# Design review: an antibody Fv against a Salinigranum HalOD1 protein

The starting design is an antibody Fv of 221 residues that sits, mainly through its light chain, on a patch of helices and loops in the HalOD1 output domain-containing protein from Salinigranum. All structures here are computed models, and every binding outcome is a prediction drawn from them, not a measurement.

Target sequence: MADSDRHAVDGEPRQYSRDTTSPCSHAIVSAVATHLDCSPLDLEPLYLRVDPDALDALVDRQTGDTRTLSVSFGFAGCTVDADRHRIHVARDADTTLPDH

Starting design: VH: QVQLTESGPGLVAPSQSLSITCTVSGFSLTSYSVHWVRQPPGKGLEWLVVILANGDKRYNSALKSRLSISKDNSKSQVFLKMNSLQTDDTAMYYCARNSTLDYWGQGTTLTVSS VL: DIELTQSPATLSVTPGDSVSLSCRASQSVLGWLHWYQQKSHESPRLLIKYANTLESGIPSRFSGSGSGTDFTLSINSVETEDFGMYFCQQEFLGPLTFGGGTKLEIK

Here is the predicted structure of the unmutated complex.
């Protein structure tokens, strides 16, 4: 993986497009792992913050125009905003990059 | 250069415990996760457990009650223990680096037999 | 657990043939899927990471594609050193799981 494909310098906020064939909860975990340059397995379980099945049902059941339910919550040291089409990830101010 | 090397007992009687050590070089255990994977003779691969760089652990749920993992960062060693061995625990045991499993040890064979 | 189903179980081919190996996940793993080769009496070797990224040192005749639940490893013009077992593995949801493998053998 080239460095240019990683998160922005100092964890600057970034938007990730969704593959709508995958559940919102999966897309969130993947986007945050990508943003933090770590494995999804390194992250705390999503269910500690939100019910993944309820999240998927709520966000992904929308059809047509995306007027549009979005959800916002804290996860893995980031603030996550998600809707049917995109995931916005912003690292919380006091969160450092994962230690290697 | 990155290396991982497993060492273990080879032959163990049923109901006893397995202890295997993975000794690593070329990277720090404070920066990379180490996974244990096993392969019964002529069979596929089964993931067992990971110890993360920060010391957190994740287990194969089917085996969790029998597994423990720990590490000594200063000695560059990861330790796997498995209790209540049965003959179907006979396998090659590997340690591997990172979630991509980009480097593997040569493996150590465990035979569980009377 | 996420089950990975590899097909076919065995491929018998002549060197020079091109082949595709399938890995199907029981639920989406997006792009968090990797491919390994294991030759007889050797440890597994990472070939492709993140569905489609060739690992350094792996010949360019290997390629990966897919996302979500359906993944393919392709070998363009199989060489004699390519015979062996091929496994897929997902790292999206614990426990990590491997497919049952595809054996690539000489016809």
């Amino acid at each position: 993986m080239a460095d240019s494909d990683r998160h922005a310098v100092d964890g600057e906020p970034r938007q990730y497009s969704r593959d709508t064939t995958s559940p919102c909860s999966h897309a969130i975990v993947s986007a945050v792992a990508t943003h933090l340059d770590c494995s999804p397995l390194d992250l705390e379980p999503l269910y500690l913050r939100v019910d993944p099945d309820a999240l998927d049902a709520l966000v992904d059941r929308q059809t047509g125009d995306t007027r549009t339910l979005s959800v916002s919550f804290g996860f893995a040291g980031c603030t996550v905003d998600a809707d049917r089409h995109r995931i916005h990830v912003a690292r919380d101010a006091d969160t450092t990059l994962p230690d290697h | 250069q990155v290396q991982l090397t497993e060492s273990g007992p080879g032959l163990v009687a049923p109901s006893q415990s397995l202890s295997i050590t993975c000794t690593v070089s070329g990277f720090s255990l404070t920066s990379y996760s180490v996974h244990w994977v096993r392969q019964p003779p002529g069979k596929g691969l089964e993931w067992l457990v990971v110890i993360l760089a920060n010391g957190d652990k994740r287990y194969n749920s089917a085996l969790k009650s029998r597994l423990s993992i720990s590490k000594d960062n200063s000695k560059s060693q990861v330790f796997l223990k498995m209790n209540s061995l049965q003959t179907d625990d006979t396998a090659m045991y590997y340690c591997a680096r990172n979630s991509t499993l980009d480097y593997w040890g040569q493996g150590t064979t465990l035979t569980v037999s009377s | 657990d996420i089950e990975l189903t590899q097909s076919p179980a065995t491929l018998s081919v002549t060197p020079g043939d091109s082949v595709s190996l399938s890995c199907r996940a029981s639920q989406s793993v997006l792009g968090w899927l990797h491919w390994y080769q294991q030759k007889s009496h050797e440890s597994p070797r990472l070939l492709i990471k993140y569905a489609n990224t060739l690992e350094s040192g792996i010949p360019s005749r290997f390629s990966g594609s897919g996302s979500g639940t359906d993944f393919t490893l392709s070998i363009n013009s199989v060489e004699t050193e390519d015979f062996g077992m091929y496994f897929c593995q997902q790292e999206f949801l614990g426990p990590l799981t491997f497919g049952g493998g595809t054996k690539l053998e000489i016809k």

Binder residues are marked HC (heavy chain) or LC (light chain), and residues without a prefix belong to the target. Numbering runs sequentially along each chain and follows no antibody scheme.

In CDR-L1, LC W32 hydrogen-bonds to S30 and lies against S30, A33 and P40. Nearby, LC L30 rests on S22 and H26, while LC S28 makes a hydrogen bond to S22 and a backbone hydrogen bond with H26. In CDR-L3, LC F92 covers H26, V29, S30 and P40, LC E91 hydrogen-bonds to S39, and LC L96 meets L41. From CDR-H2, HC L52 leans on D42.

Each mutant is made from the incumbent, the best design so far, and compared with it.

## 1. HC S99->A

HC S99->A, in CDR-H3, outperforms the starting design in silico. Serine only grazes S39, and alanine does the same, but LC E91 gains packing against P40. Removing the hydroxyl may let this target segment settle more comfortably, though the contacts of the mutated residue do not explain the gain. The mutant becomes the incumbent, and HC A99 is carried forward.

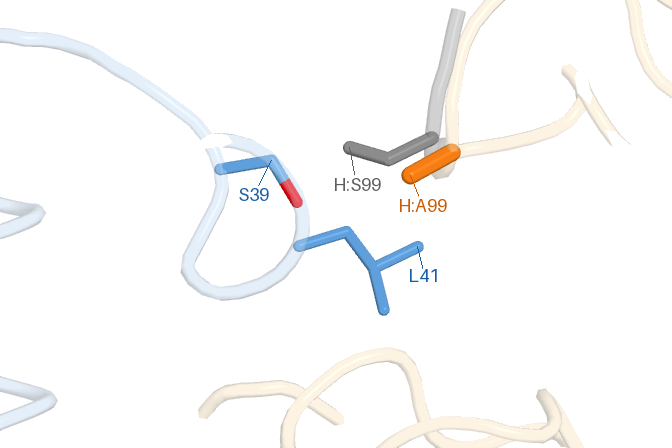
HC S99->A near S39 and L41, with the old side chain in gray, the new one in orange and target residues in blue. Only one of the repeated predictions is pictured each time, with dashes for its possible hydrogen bonds; the text follows the consensus of the predictions, so the two can differ.

## 2. LC W32->L

With LC W32->L, the design is a far poorer predicted binder. Tryptophan supplies a hydrogen bond to S30 and a broad face against S30, A33 and P40. Leucine is hydrophobic but smaller, and its side chain cannot hydrogen-bond. The mutant has no reliable modeled placement, so the cause can only be inferred from what tryptophan did.

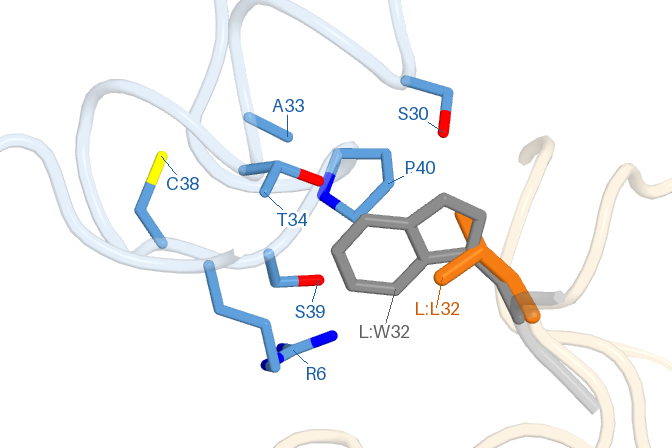
LC W32->L laid onto the incumbent's pose, with S30, A33, T34 and P40.

## 3. LC W32->Y

LC W32->Y underperforms in silico by a wide margin. Tyrosine offers an aromatic ring and a hydrogen-bond donor, yet the model cannot position this mutant with confidence. Its ring is smaller than the indole and its donor lies elsewhere, so it probably cannot bond to S30 while also covering A33 and P40.

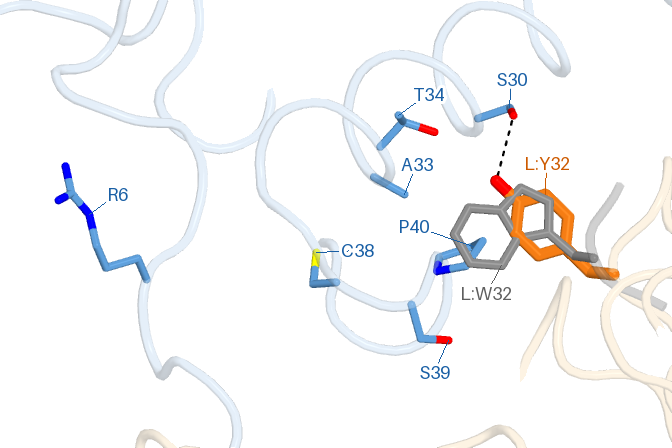
LC W32->Y beside target residues including R6, S30, A33 and P40.

## 4. LC W32->E

The mutation LC W32->E gives a much poorer predicted binder, with no dependable binding geometry. A flexible, charged side chain replaces the ring that lay on A33 and P40. Burying a carboxylate against these nonpolar residues would probably be costly, on top of the lost packing. The incumbent keeps LC W32.

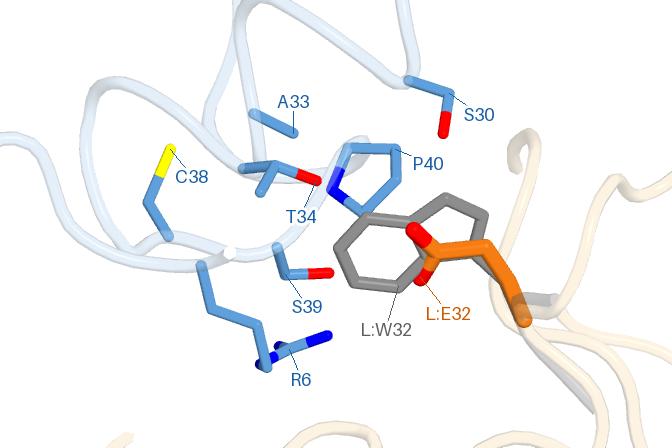
LC W32->E superimposed on the incumbent's pose, near S30, A33, C38 and P40.

## 5. LC E91->L

In CDR-L3, LC E91->L strongly underperforms the incumbent in silico. Glutamate hydrogen-bonds to S39 and sits against P40, whereas the leucine mutant yields no trustworthy complex. Leucine could in principle supply packing but has no side-chain acceptor, which suggests that the polar link to S39 matters.

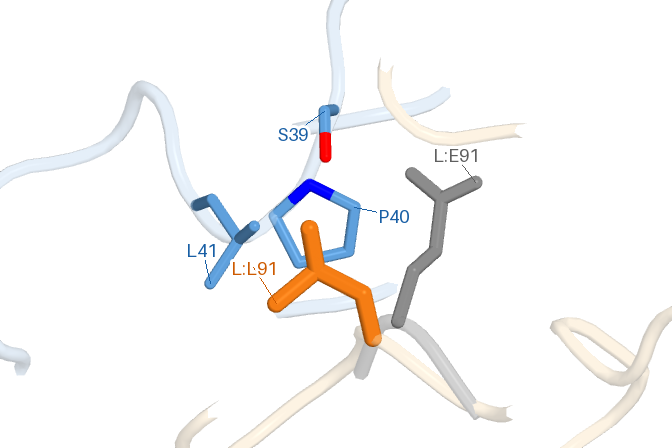
LC E91->L overlaid on the incumbent's pose, with S39, P40 and L41.

## 6. LC F92->T

LC F92->T makes the Fv a far poorer predicted binder. The phenyl ring spans H26, V29 and S30 on one helix and reaches P40 beyond it. Short, branched threonine is unlikely to bridge that distance, although the mutant's placement is too uncertain to show its contacts.

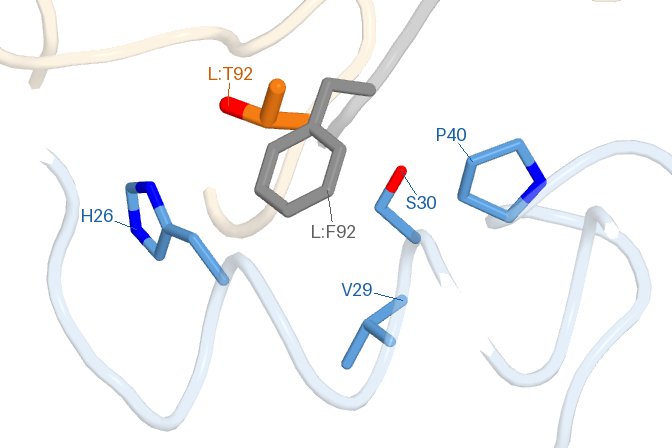
LC F92->T among H26, V29, S30 and P40.

## 7. LC L30->H

LC L30->H, in CDR-L1, performs about level with the incumbent in silico. Leucine contacts S22, H26 and S30, while histidine hydrogen-bonds to S22 and rests on A27 and S30. The binder shifts, and LC S28 trades its bonds with S22 and H26 for a hydrogen bond to D19. Gains and losses appear to cancel at this adaptable edge of the site, and the mutation is not kept.

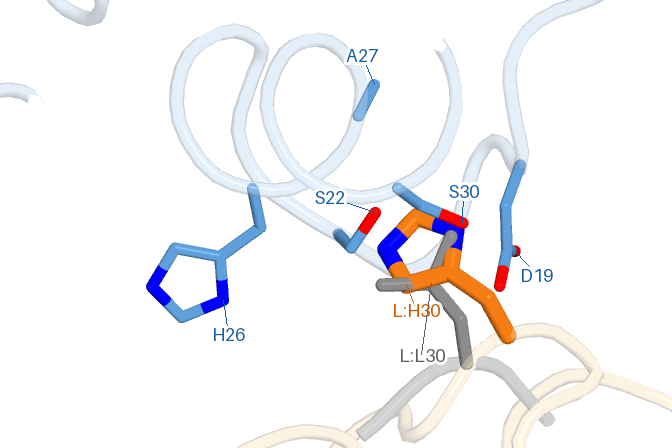
LC L30->H with D19, S22, H26, A27 and S30.

## 8. HC A99->L

The HC A99->L mutant underperforms heavily in silico. Alanine makes only glancing contact with S39, and with leucine no convincing complex emerges. Since serine is accommodated and alanine is preferred, space is probably tight here, and a larger side chain may crowd the target or the neighboring binder loops. HC A99 stays.

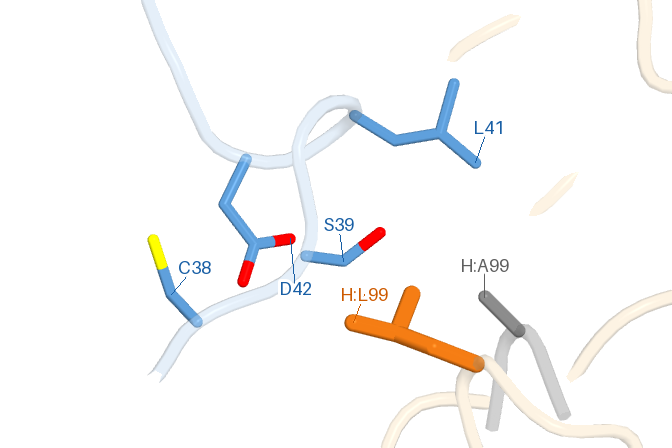
HC A99->L placed on the incumbent's pose, near C38, S39, L41 and D42.

## 9. LC W32->F

LC W32->F produces a much poorer predicted binder. Phenylalanine retains a flat aromatic face, but it has less area to spread over A33 and P40 and no donor for S30. The model leaves the mutant's position unresolved. Together with the tyrosine result, this suggests that aromatic character alone is insufficient.

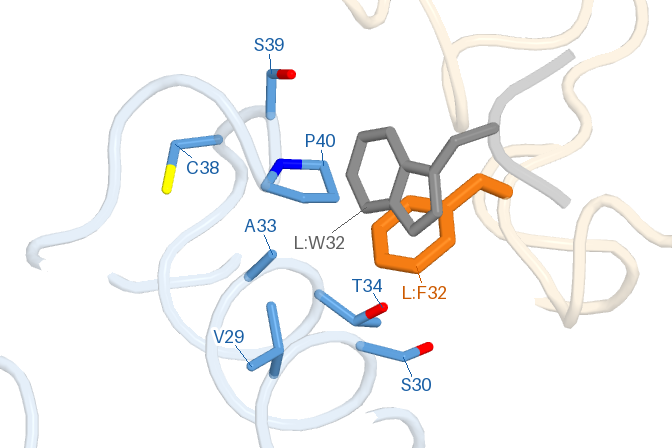
LC W32->F alongside V29, S30, A33 and P40.

## 10. LC F92->S

In silico, LC F92->S underperforms severely. Serine removes the ring that covered H26, V29, S30 and P40, and no reliable arrangement is found for the mutant. As with threonine, a small hydroxyl-bearing side chain seems unable to replace a broad nonpolar surface.

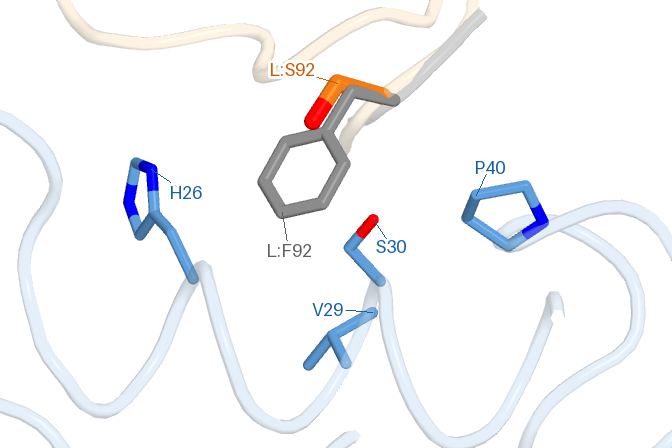
LC F92->S laid over the incumbent's pose, with H26, V29, S30 and P40.

## 11. HC R58->D

HC R58->D, a charge reversal in CDR-H2, is a poorer predicted binder. In the incumbent, arginine hydrogen-bonds to the backbone of L41. Aspartate makes no lasting target contact, the binder shifts, and LC E91 loses its packing against P40. The likely problem is that aspartate has neither the reach nor the donors to engage a backbone carbonyl. HC R58 is retained.

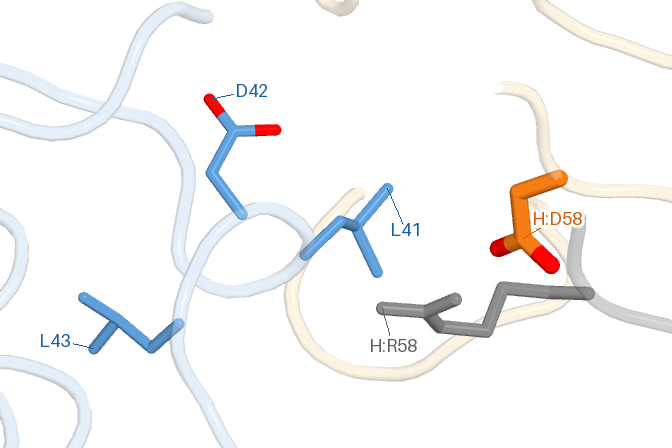
HC R58->D near L41, D42 and L43.

## 12. LC W32->H

LC W32->H greatly underperforms in silico. Histidine has a ring NH, as tryptophan does, but its small ring probably cannot both reach S30 and fill the space over A33 and P40. The modeled complex is too uncertain to confirm this. None of the replacements tried reproduces the indole's combination of size, shape and donor.

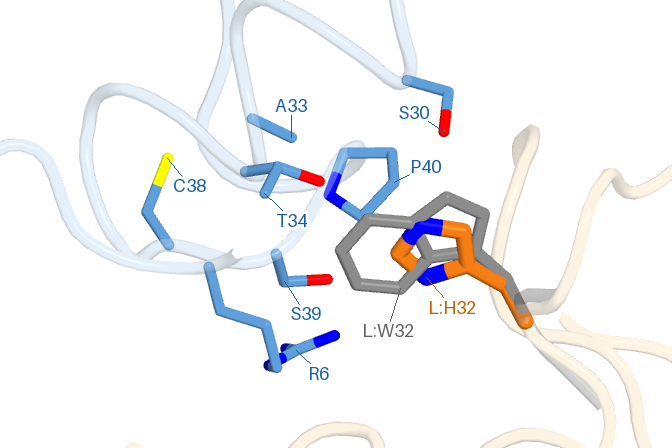
LC W32->H set onto the incumbent's pose, beside S30, A33, T34 and P40.

## 13. LC E91->R and LC F92->T

Combining LC E91->R with LC F92->T gives a far poorer predicted binder, which cannot be placed reliably. The pair reverses the charge of the residue bonded to S39 and removes the ring over H26, V29, S30 and P40. Because LC F92->T is very damaging alone, this mutant says little about the arginine itself. Neither mutation is kept.

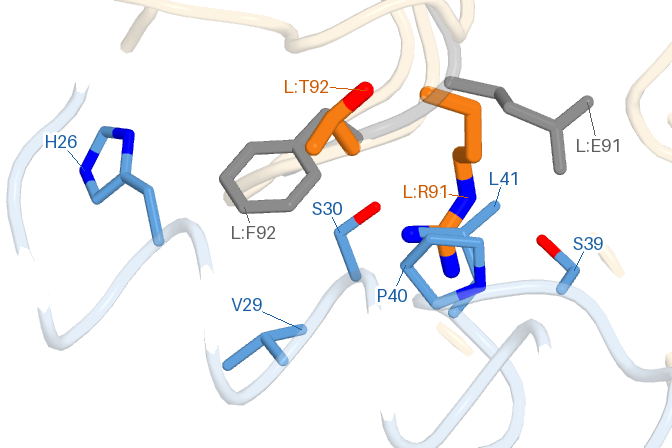
LC E91->R and LC F92->T overlaid on the incumbent's pose, with H26, V29, S39 and P40.

## 14. HC Y32->L and LC E91->D

Together, HC Y32->L and LC E91->D outperform the incumbent in silico. At HC position 32, in CDR-H1, neither tyrosine nor leucine touches the target consistently. LC D91 preserves the hydrogen bond to S39, adds a backbone hydrogen bond with it, and lies against L41 where glutamate met P40. Elsewhere, HC R58 loses its bond to the L41 backbone, and LC S28 loses its bonds with S22 and H26.

The shorter acid may draw CDR-L3 closer to S39. Neither mutation is tested alone, however, and an indirect effect of HC L32 remains possible. Both pass into the new incumbent.

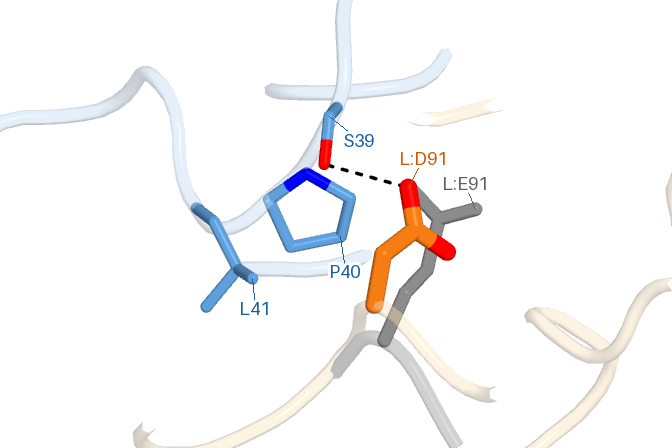
LC E91->D with S39, P40 and L41.

## 15. LC P95->T

LC P95->T, in CDR-L3, yields a better predicted binder. Proline has no persistent target contact, and threonine only brushes L41. The larger changes occur around it: LC L93 gains packing against H26, LC L96 does so against L41, and HC R58 recovers its bond to the L41 backbone. Releasing proline's backbone constraint plausibly lets the loop seat its other residues better. LC T95 joins the incumbent.

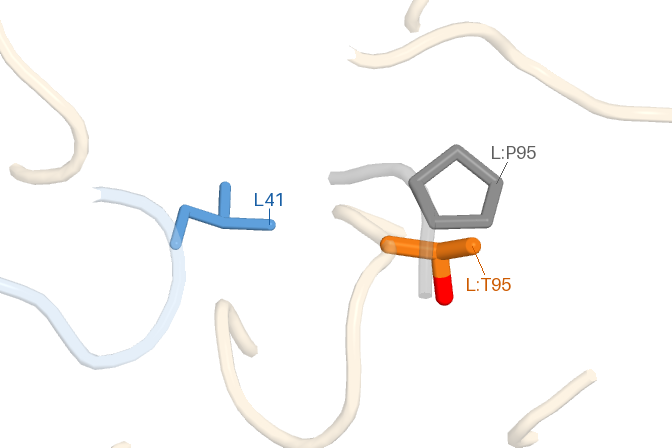
LC P95->T next to L41.

## 16. LC F92->A

Against the updated incumbent, LC F92->A underperforms sharply in silico. Phenylalanine lies across H26, V29, S30 and P40, while alanine retains only a faint contact with P40. This loss supports the inference from threonine and serine that the position needs bulk. It also suggests that their polarity was not the whole problem, since nonpolar alanine fares badly too.

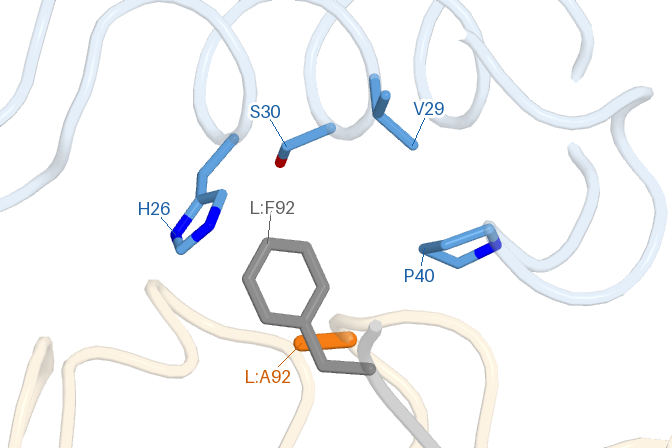
LC F92->A facing H26, V29, S30 and P40.

## 17. HC R58->V

With HC R58->V, the Fv is a much poorer predicted binder. In this incumbent, arginine hydrogen-bonds to the backbones of L41 and L43 and also lies along L41. Valine merely skims L41 and P45. HC S33 and HC H35 gain hydrogen bonds to D42, and HC H35 meets L41, but these contacts evidently do not compensate. As with aspartate, the loss of a long hydrogen-bond donor is the likely cause, and arginine stays.

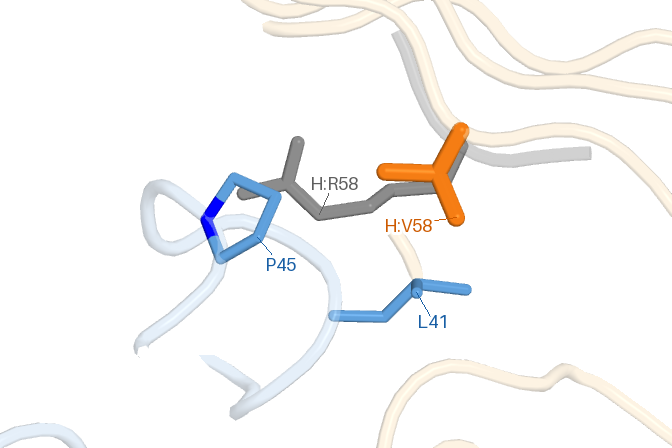
HC R58->V near L41 and P45, with the incumbent laid onto the mutant's pose.

## 18. LC L30->F

LC L30->F outperforms the incumbent in silico. Leucine by now contacts only D19, whereas phenylalanine lies across S22, H26, A27 and S30. LC W32 adjusts, exchanging packing against S30 for packing against C38 while keeping its hydrogen bond to S30. The large nonpolar ring probably covers this end of the helix more fully. Histidine's smaller, polar ring made no clear difference, though in an earlier incumbent. LC F30 is kept.

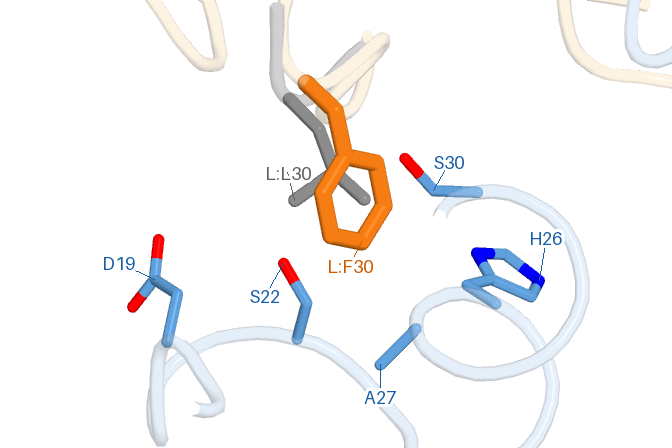
LC L30->F with D19, S22, H26, A27 and S30.

## The best design and what the target favors

Mutant 18 is the best of the series and a far better predicted binder than the starting design, with a confidently modeled interface. It carries HC Y32->L, HC S99->A, LC L30->F, LC E91->D and LC P95->T.

Final design: VH: QVQLTESGPGLVAPSQSLSITCTVSGFSLTSLSVHWVRQPPGKGLEWLVVILANGDKRYNSALKSRLSISKDNSKSQVFLKMNSLQTDDTAMYYCARNATLDYWGQGTTLTVSS VL: DIELTQSPATLSVTPGDSVSLSCRASQSVFGWLHWYQQKSHESPRLLIKYANTLESGIPSRFSGSGSGTDFTLSINSVETEDFGMYFCQQDFLGTLTFGGGTKLEIK

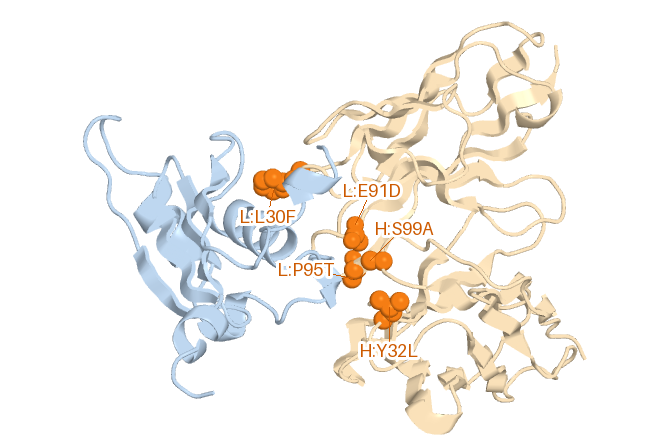
The whole final complex, with the target in pale blue, the binder in pale orange and the side chains that differ from the start as orange spheres.

The predictions favor an aromatic core over the target helix from H26 to T34 and the adjacent P40. In the final model, LC W32 hydrogen-bonds to S30 and contacts R6, A33, T34, C38 and P40, while LC F92 covers H26, V29, S30 and P40. LC position 30 is more tolerant, and phenylalanine there extends the cover toward S22 and A27.

Along S39 to L43, the models favor well-placed hydrogen bonds: an acid at LC position 91 for S39, and arginine at HC position 58 for the backbones of L41 and L43. The support for LC D91 over glutamate comes only in combination with HC L32. Close by, small alanine is preferred at HC position 99, and threonine over proline at LC position 95. Supporting contacts come from HC L52 on D42, LC Y50 on R6, LC L93 on H26 and LC L96 on L41, none of them tested by mutation.

The predictions argue against replacing LC W32, even with another aromatic, and against shrinking LC F92, shortening HC R58, or putting leucine at LC position 91 or HC position 99.